Mutations in a minibinder directed at a TetR/AcrR family regulator

A glycine stands out as the only loop residue in the otherwise helical site addressed here, on a TetR/AcrR family transcriptional regulator. The rest of the site mixes nonpolar side chains with polar ones, including several arginines. All structures and binding effects described here are inferred by computation, and none has been observed experimentally.

Target sequence: MSALNEESRQIVASLAQRVGPDADTARIAQAIVSTLQAIDAALTPIIGQQGVAALYRRSLHLCASRHPRVAHLSDRVQASLDLKALDSVLVTESEADALLFGEVMLTTFYELLTTLIGPSLTARLLRDVWTPSLSDTSAQENSP

Starting binder, 89 residues: SLSVKKENGIYTVTFSDGSTVTVPESVIESFGKNPNVFKALDEASEKDRKNLFSLQEKIKENGVSKELDLDEMLDKMLKTREEIVKENQ

Computed backbone of the complex, before any changes:
Amino acid sequence: MSALNEESRQIVASLAQRVGPDADTARIAQAIVSTLQAIDAALTPIIGQQGVAALYRRSLHLCASRHPRVAHLSDRVQASLDLKALDSVLVTESEADALLFGEVMLTTFYELLTTLIGPSLTARLLRDVWTPSLSDTSAQENSP
Amino acid sequence: SLSVKKENGIYTVTFSDGSTVTVPESVIESFGKNPNVFKALDEASEKDRKNLFSLQEKIKENGVSKELDLDEMLDKMLKTREEIVKENQ
Repeated sequence: MSALNEESRQIVASLAQRVGPDADTARIAQAIVSTLQAIDAALTPIIGQQGVAALYRRSLHLCASRHPRVAHLSDRVQASLDLKALDSVLVTESEADALLFGEVMLTTFYELLTTLIGPSLTARLLRDVWTPSLSDTSAQENSP
Repeated sequence: SLSVKKENGIYTVTFSDGSTVTVPESVIESFGKNPNVFKALDEASEKDRKNLFSLQEKIKENGVSKELDLDEMLDKMLKTREEIVKENQ
């Protein structure tokens, strides 16, 4: 009983909010990369750049094996956590494929971290990544 | 409440539930770069804190000796977590 949990819905909603309405693939790619950069910023003080890179690499590997529809995106990424290269791959995809990759990648990352350190700590460490009410640079309206 | 005490170059962090951890200054400085880290740790269970510090230590050890060991370390830790879940059923 795990396919549609609250955390997955929060991640999907957060990505949809960053993307905004009527977004093209470039906007979707930017939202994905920005989210990954926010995760990097939140976790690097705790587990270092090497730790974040290892989690990214594991998440990409799991994306390819768990969701064949996004496997072709994973095959095109150099797998070295080069966000610039990832952006270049994503901008060549359809809007639907880019968005699906982002949702699967972020959900997989969250599940991986949750498995390693538990759900409560994972949620607290990444809270501002999904609900950036204090650091939002665009017009927004959320309750704390 | 959360407190931090320095003695002889060693930092002892005491969490609101009374539990403690000792960490080097580099960990204190690194955690300070994200002001939410100590709050998140204080609100977490002792078990989850232990898991985080264990993960941090393993990553640091692999950073010294290197290689593909981080992927193997993650795989091993994930299997251990799965085994614990099965034992608790």

At the start, binder helices 1 to 3 cover target Pro45, Ile46 and Leu121, while helix 4 lies along target Ala54, Arg57, Arg58 and Leu116. Mutations are always in the binder. Each design is built from and compared with the best so far, called the reference.

(1) Asn36 to Lys, Val37 to Phe, Asp75 to Gln and Arg81 to Lys give weaker predicted binding. In helix 2, Lys36 forms a salt bridge with target Asp128 and Phe37 reaches target Leu125. In helix 4, however, neutral Gln75 loses the salt bridge to target Arg58, and Lys81 loses the hydrogen bond to the backbone of target Leu116. Helix 1 also sheds contacts, and the losses seem to outweigh the gains.

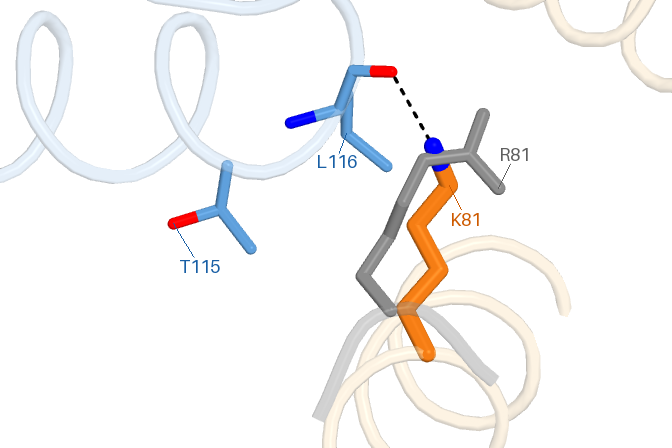
Arg81 to Lys beside target Thr115 and Leu116, with the old side chain gray, the new one orange and target residues blue. Throughout, dashed lines are the polar contacts of just the one model drawn; the discussion ignores those that don't recur across predictions.

(2) With Ser30 to Ala, Asn36 to Asp and Glu67 to Asp, the design ranks far worse. Ala30, in helix 1, lacks a hydroxyl and no longer hydrogen-bonds to the backbone of target Pro45, and nearby binder Lys33 and Asn34 disengage. Asp36 turns from target Asp128 to a salt bridge with target Arg127, as its charge would favor. Loop position 67 stays off the interface.

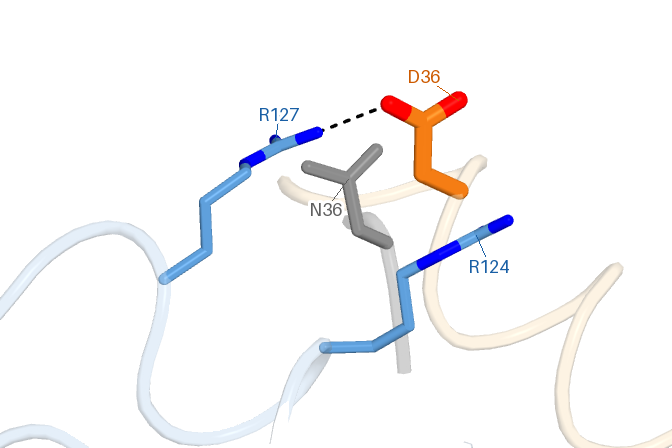
Asn36 to Asp near target Arg124 and Arg127, with the old binder laid onto the new pose.

(3) Ser30 to Ala, Asp42 to Gln, Glu46 to Asp and Gln56 to Phe make predicted binding far weaker. The binder cannot be placed reliably, so its new contacts are unknown. Binder positions 42 and 46 have no lasting contact in the reference, which casts suspicion on the removal of Ser30 and Gln56, hydrogen-bond partners for the backbone of target Pro45 and Ile46.

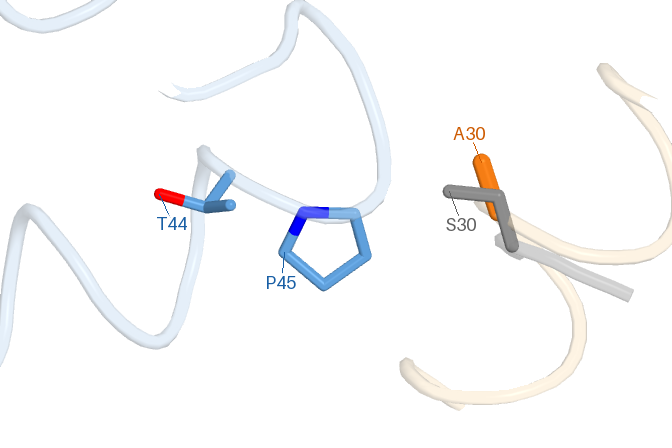
Ser30 to Ala near target Thr44 and Pro45, with the variant laid onto the reference pose.

(4) The design carrying Glu43 to Lys, Leu70 to Glu and Met73 to Phe is predicted to bind more tightly and becomes the reference. In helix 4, the Phe73 ring rests on target Gln50 and Gly51, where methionine makes no steady contact; glycine's lack of a side chain plausibly leaves room for it. Glu70 lies against target Ala53, Ala54 and the oppositely charged Arg57. Lys43, in helix 2, still touches target Arg124 but forfeits the salt bridge, while binder Asp48 gains hydrogen bonds to the backbone of target Ser120 and Leu121. No single mutation can be credited.

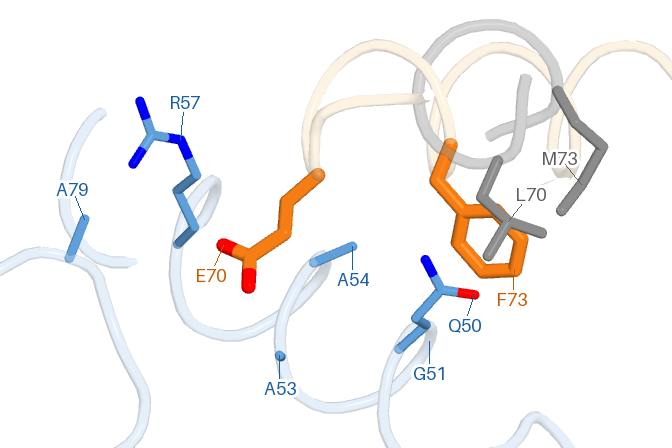
Leu70 to Glu and Met73 to Phe near target Gln50, Gly51, Ala54 and Arg57, with the old binder laid onto the new pose.

(5) Predicted binding is far weaker after Asn34 to Leu, Asn36 to Asp, Glu70 to Asp and Leu74 to Glu. No dependable complex emerges. In the reference, Leu74 of helix 4 sits against target Ala54, Leu55 and Arg58, and burying a carboxylate in that largely nonpolar spot is probably costly. Leu34 also lacks the amide with which asparagine can bond to the target backbone.

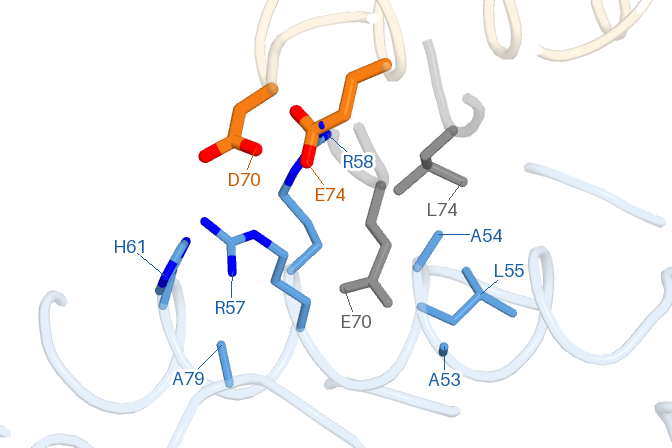
Glu70 to Asp and Leu74 to Glu, overlaid on the reference pose, near target Ala54, Leu55, Arg57 and Arg58.

(6) Combining Leu68 to Gln, Glu70 to Val, Phe73 to Leu and Leu78 to Arg yields a design that ranks far worse. Its position on the target is uncertain. Arg78 puts a charge where helix 4 otherwise presents leucine to target Thr115 and Leu116, and the ring over target Gly51 is gone. Either change could unseat the helix.

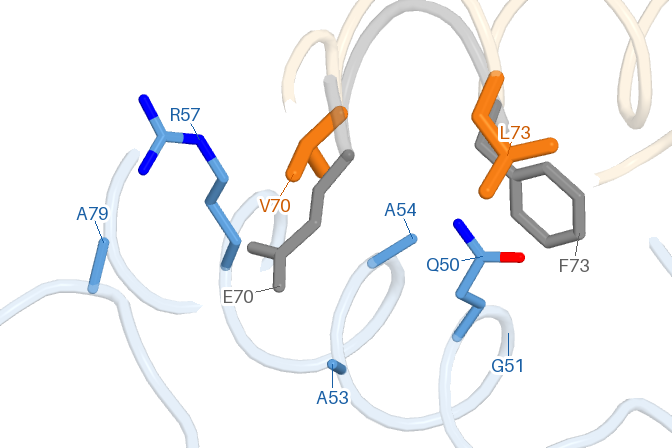
Glu70 to Val and Phe73 to Leu, overlaid on the reference pose, near target Gln50, Gly51, Ala54 and Arg57.

(7) With Phe31 to Gln, Leu52 to Tyr, Phe73 to Tyr and Arg81 to His, the binder is predicted to bind far more weakly. Tyr73 and His81 preserve their predecessors' contacts. Tyr52, in helix 3, bonds to the backbone of target Ile46 but leaves target Ile117. Polar Gln31 abandons target Pro45 and Ile46, and binder Ser30 loses its hydrogen bond, suggesting that helix 1 has loosened.

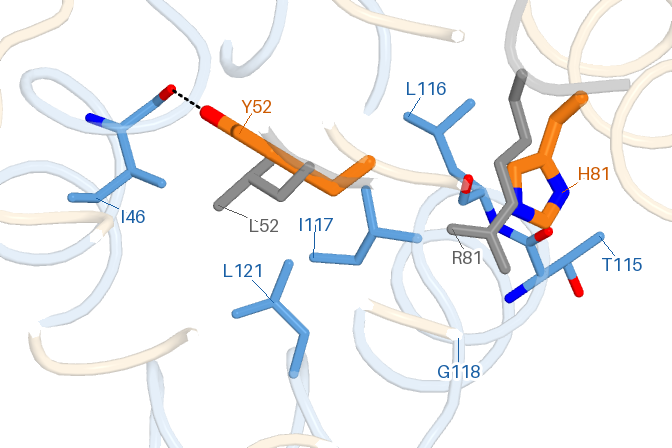
Arg81 to His and Leu52 to Tyr among target Ile46, Thr115, Leu116, Ile117 and Leu121.

(8) Ser54 to Ala, Leu68 to Asp, Glu70 to Gln and Phe73 to Gln lead to weaker predicted binding. Gln70 adds hydrogen bonds to the backbone of target Val77 and Gln78, but Gln73 only grazes target Gln50, and binder Asp48 loses its hydrogen bonds. The new polar contacts apparently do not compensate. Binder Ala54 and Asp68 make no steady contact.

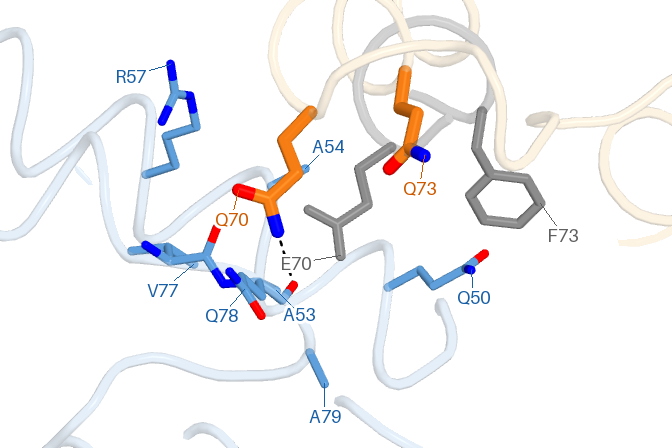
Glu70 to Gln and Phe73 to Gln with target Gln50, Ala54, Arg57, Val77 and Gln78.

(9) After Lys43 to Arg, Glu70 to Arg and Leu74 to Val, the design ranks far worse. Arg43 comes close to target Arg127, and Arg70 touches target Arg57 while leaving target Ala53 and Ala54. Repulsion between positive charges is a likely cause. Val74 keeps leucine's partners, though it may fill the space less well.

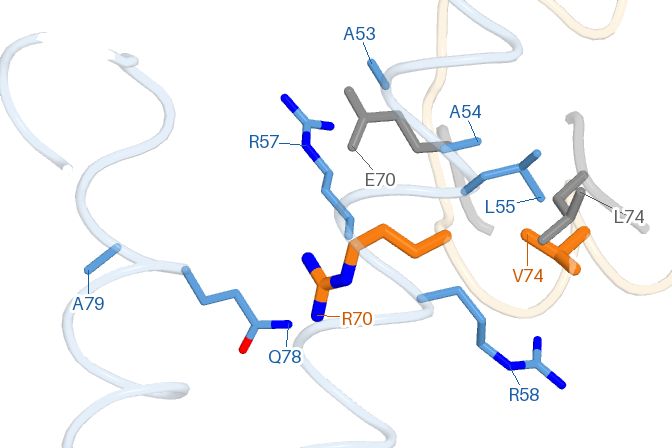
Glu70 to Arg and Leu74 to Val facing target Ala54, Leu55, Arg57 and Arg58.

(10) Leu52 to Asp, Asp71 to Pro and Met77 to Arg leave predicted binding far weaker. No trustworthy binding geometry is found. Charges replace nonpolar side chains that meet target Ile46, Ile117 and Leu121 (from position 52) and target Ile47 and Leu116 (from position 77). Proline removes the salt bridges to target Arg57 and Arg58 and may disturb helix 4.

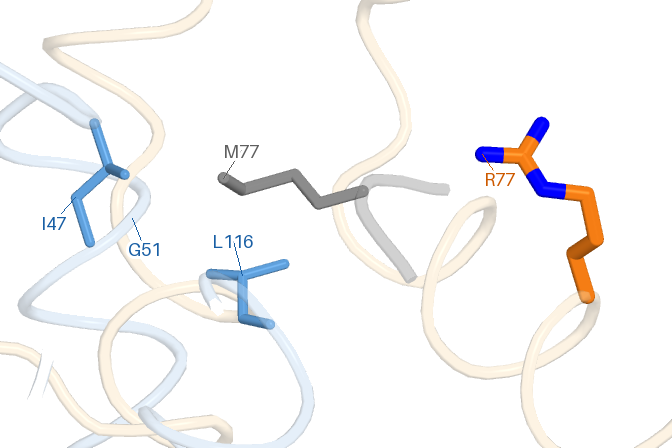
Met77 to Arg, overlaid on the reference pose, near target Ile47, Gly51 and Leu116.

(11) The design with Pro35 to Ala, Asn36 to Asp and Gln56 to Tyr ranks worse. Neither helix 2 mutation engages the target, and Tyr56, in helix 3, merely brushes target Ile46, much as glutamine does. The contacts change too little to explain the result.

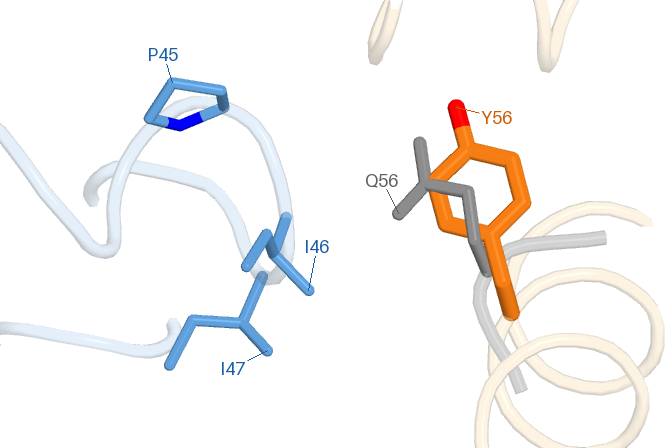
Gln56 to Tyr beside target Pro45, Ile46 and Ile47.

(12) With Leu52 to Glu, Glu70 to Asp and Arg81 to Thr, predicted binding is far weaker. The complex cannot be modelled with confidence. As in design 10, an acid at position 52 would face nonpolar target residues. Threonine is probably also too short to reproduce the contacts of Arg81 with target Leu116 and Ile117.

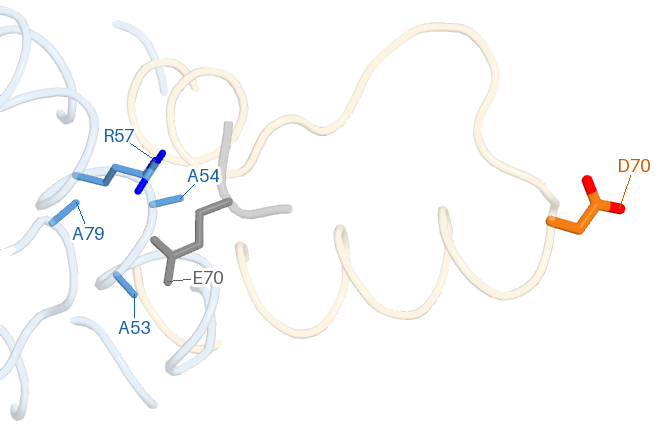
Glu70 to Asp, overlaid on the reference pose, near target Ala53, Ala54 and Arg57.

(13) Asp48 to Trp, Leu52 to Phe and Met77 to Ile produce a design that ranks far worse. Its placement is unresolved. In the reference, Asp48 of helix 3 tucks against the target's loop glycine, Gly118, and bonds to the backbone of target Ser120 and Leu121. Tryptophan cannot mimic that small carboxylate and, together with Phe52, may crowd the site.

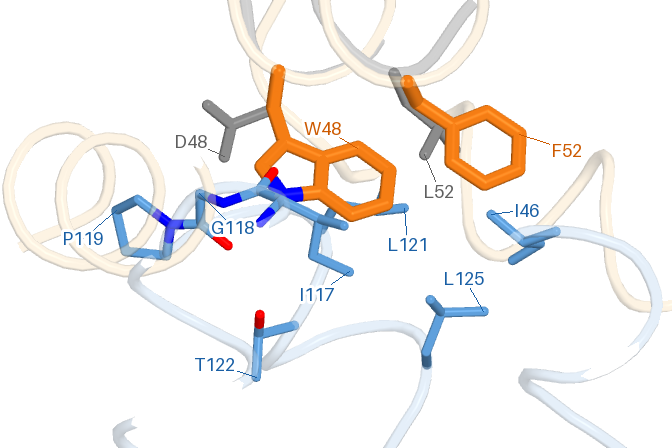
Asp48 to Trp and Leu52 to Phe, overlaid on the reference pose, near target Ile46, Ile117, Gly118 and Leu121.

(14) A binder bearing Phe31 to Tyr, Leu52 to Ile, Glu70 to Thr and Leu78 to Ala is predicted to bind far more weakly. Tyr31 and Ile52 retain the earlier partners, and Thr70 hydrogen-bonds to target Arg57. Ala78, however, hardly reaches target Thr115 and Leu116, and binder Asp48 loses its hydrogen bonds. These losses may account for the decline.

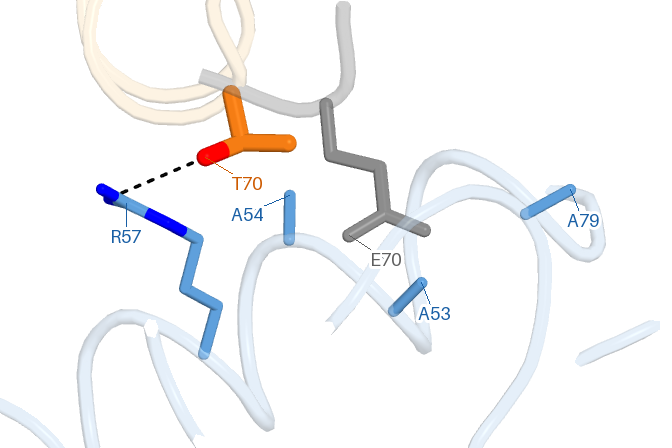
Glu70 to Thr beside target Ala53, Ala54 and Arg57.

(15) Following Lys39 to Gln, Leu41 to Ile, Phe73 to Ser and Leu78 to Gln, the design ranks far worse. The binder docks differently: Ile41 meets target Ile46 instead of Leu121, Ser73 skims target His67, and binder Gln39 and Gln78 have no lasting contact. Making two nonpolar positions of helix 4 polar plausibly undermines the earlier arrangement.

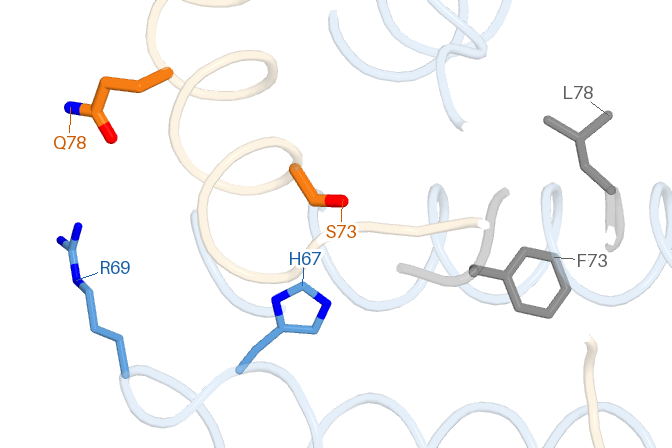
Phe73 to Ser and Leu78 to Gln with target His67 and Arg69, the old binder laid onto the new pose.

(16) With Lys6 to Phe, Gln56 to Tyr, Leu68 to Asp and Asp69 to Pro, predicted binding is stronger, and this design becomes the reference. Light touches give way to hydrogen bonds, from Tyr56 to the backbone of target Ile46 and from the backbone of Asp68 to target Gln50. The backbone of binder Lys66 also bonds to that glutamine, although binder Arg81 loses its hydrogen bond and Phe73 leaves target Gly51. Phe6, in strand 1, and Pro69 make no steady contact, but proline may stiffen the loop before helix 4. Asp68 and Tyr56 also occur in the lower-ranked designs 8 and 11, so any benefit seems to depend on context.

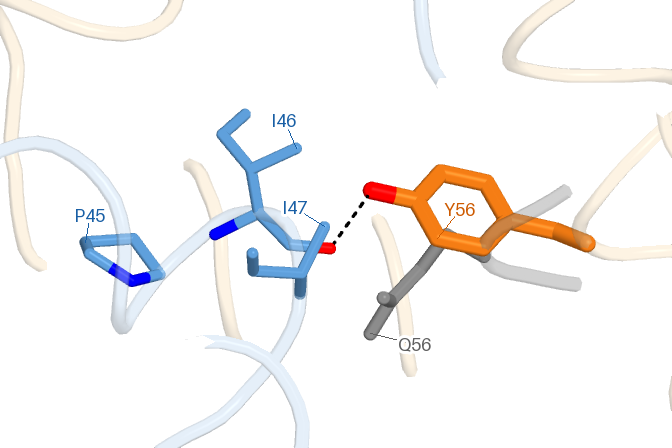
Gln56 to Tyr with target Pro45, Ile46 and Ile47.

(17) Leu41 to Val, Asp71 to Ser, Leu74 to Ile and Leu78 to Tyr give far weaker predicted binding. The binder shifts on the target. Ser71 loses the salt bridges to target Arg57 and Arg58, Ile74 no longer meets target Arg58, and Val41 scarcely reaches target Leu121. Tyr78 adds a hydrogen bond to the backbone of target Leu112, but its bulk may contribute to the shift.

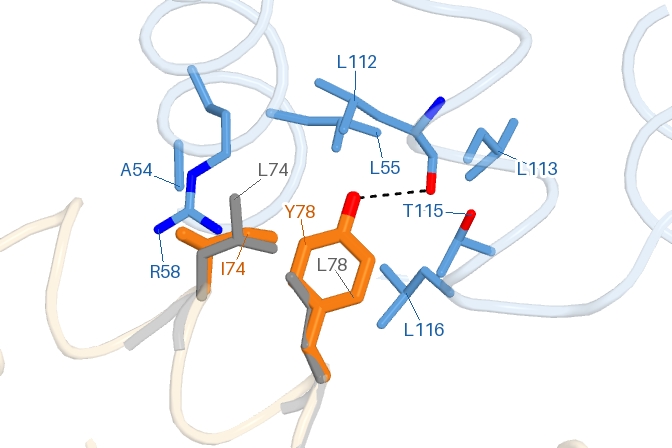
Leu78 to Tyr and Leu74 to Ile among target Ala54, Leu55, Arg58, Leu112, Thr115 and Leu116.

Design 16 is the best overall, carrying its own four mutations and the three from design 4. It ranks far better than the start, and its interface is predicted with confidence.

Final sequence: SLSVKFENGIYTVTFSDGSTVTVPESVIESFGKNPNVFKALDKASEKDRKNLFSLYEKIKENGVSKEDPEDEFLDKMLKTREEIVKENQ

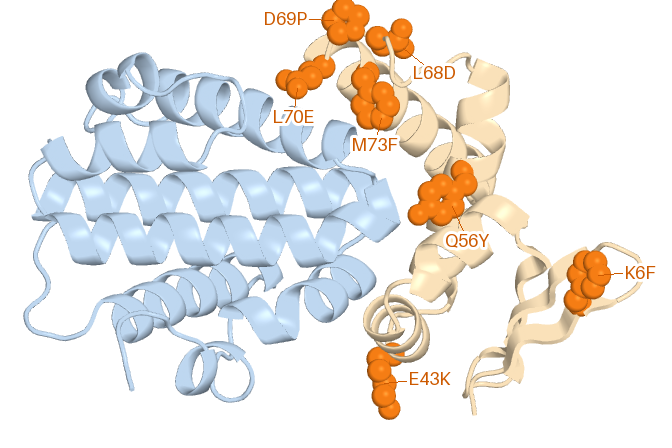
The final complex, with the target pale blue, the binder pale orange and side chains that differ from the start as orange spheres.

Because mutations always come in groups, preferences at single positions remain inferences. The predictions favor a nonpolar core of binder Leu52 on target Ile46 and Leu121, Leu74 on target Ala54 and Leu55, and Met77 and Leu78 on target Leu116. Every design replacing one of these leucines ranks far worse, even when the substitute is similar. Around the core, they favor phenylalanine at binder positions 31 and 73, against target Pro45 and Gln50 respectively, and the long Arg81 side chain over target Leu116 and Ile117.

The favored polar contacts are salt bridges from binder Asp71 and Asp75 to the target's Arg57 and Arg58 pair, hydrogen bonds from binder Ser30, Asp48 and Tyr56 to the target backbone, and a binder loop that offers its own backbone to target Gln50. Glutamate is the preferred residue at binder position 70. The predictions disfavor charges or marked size changes in the core, added arginines facing the target's arginines, and bulk beside target Gly118.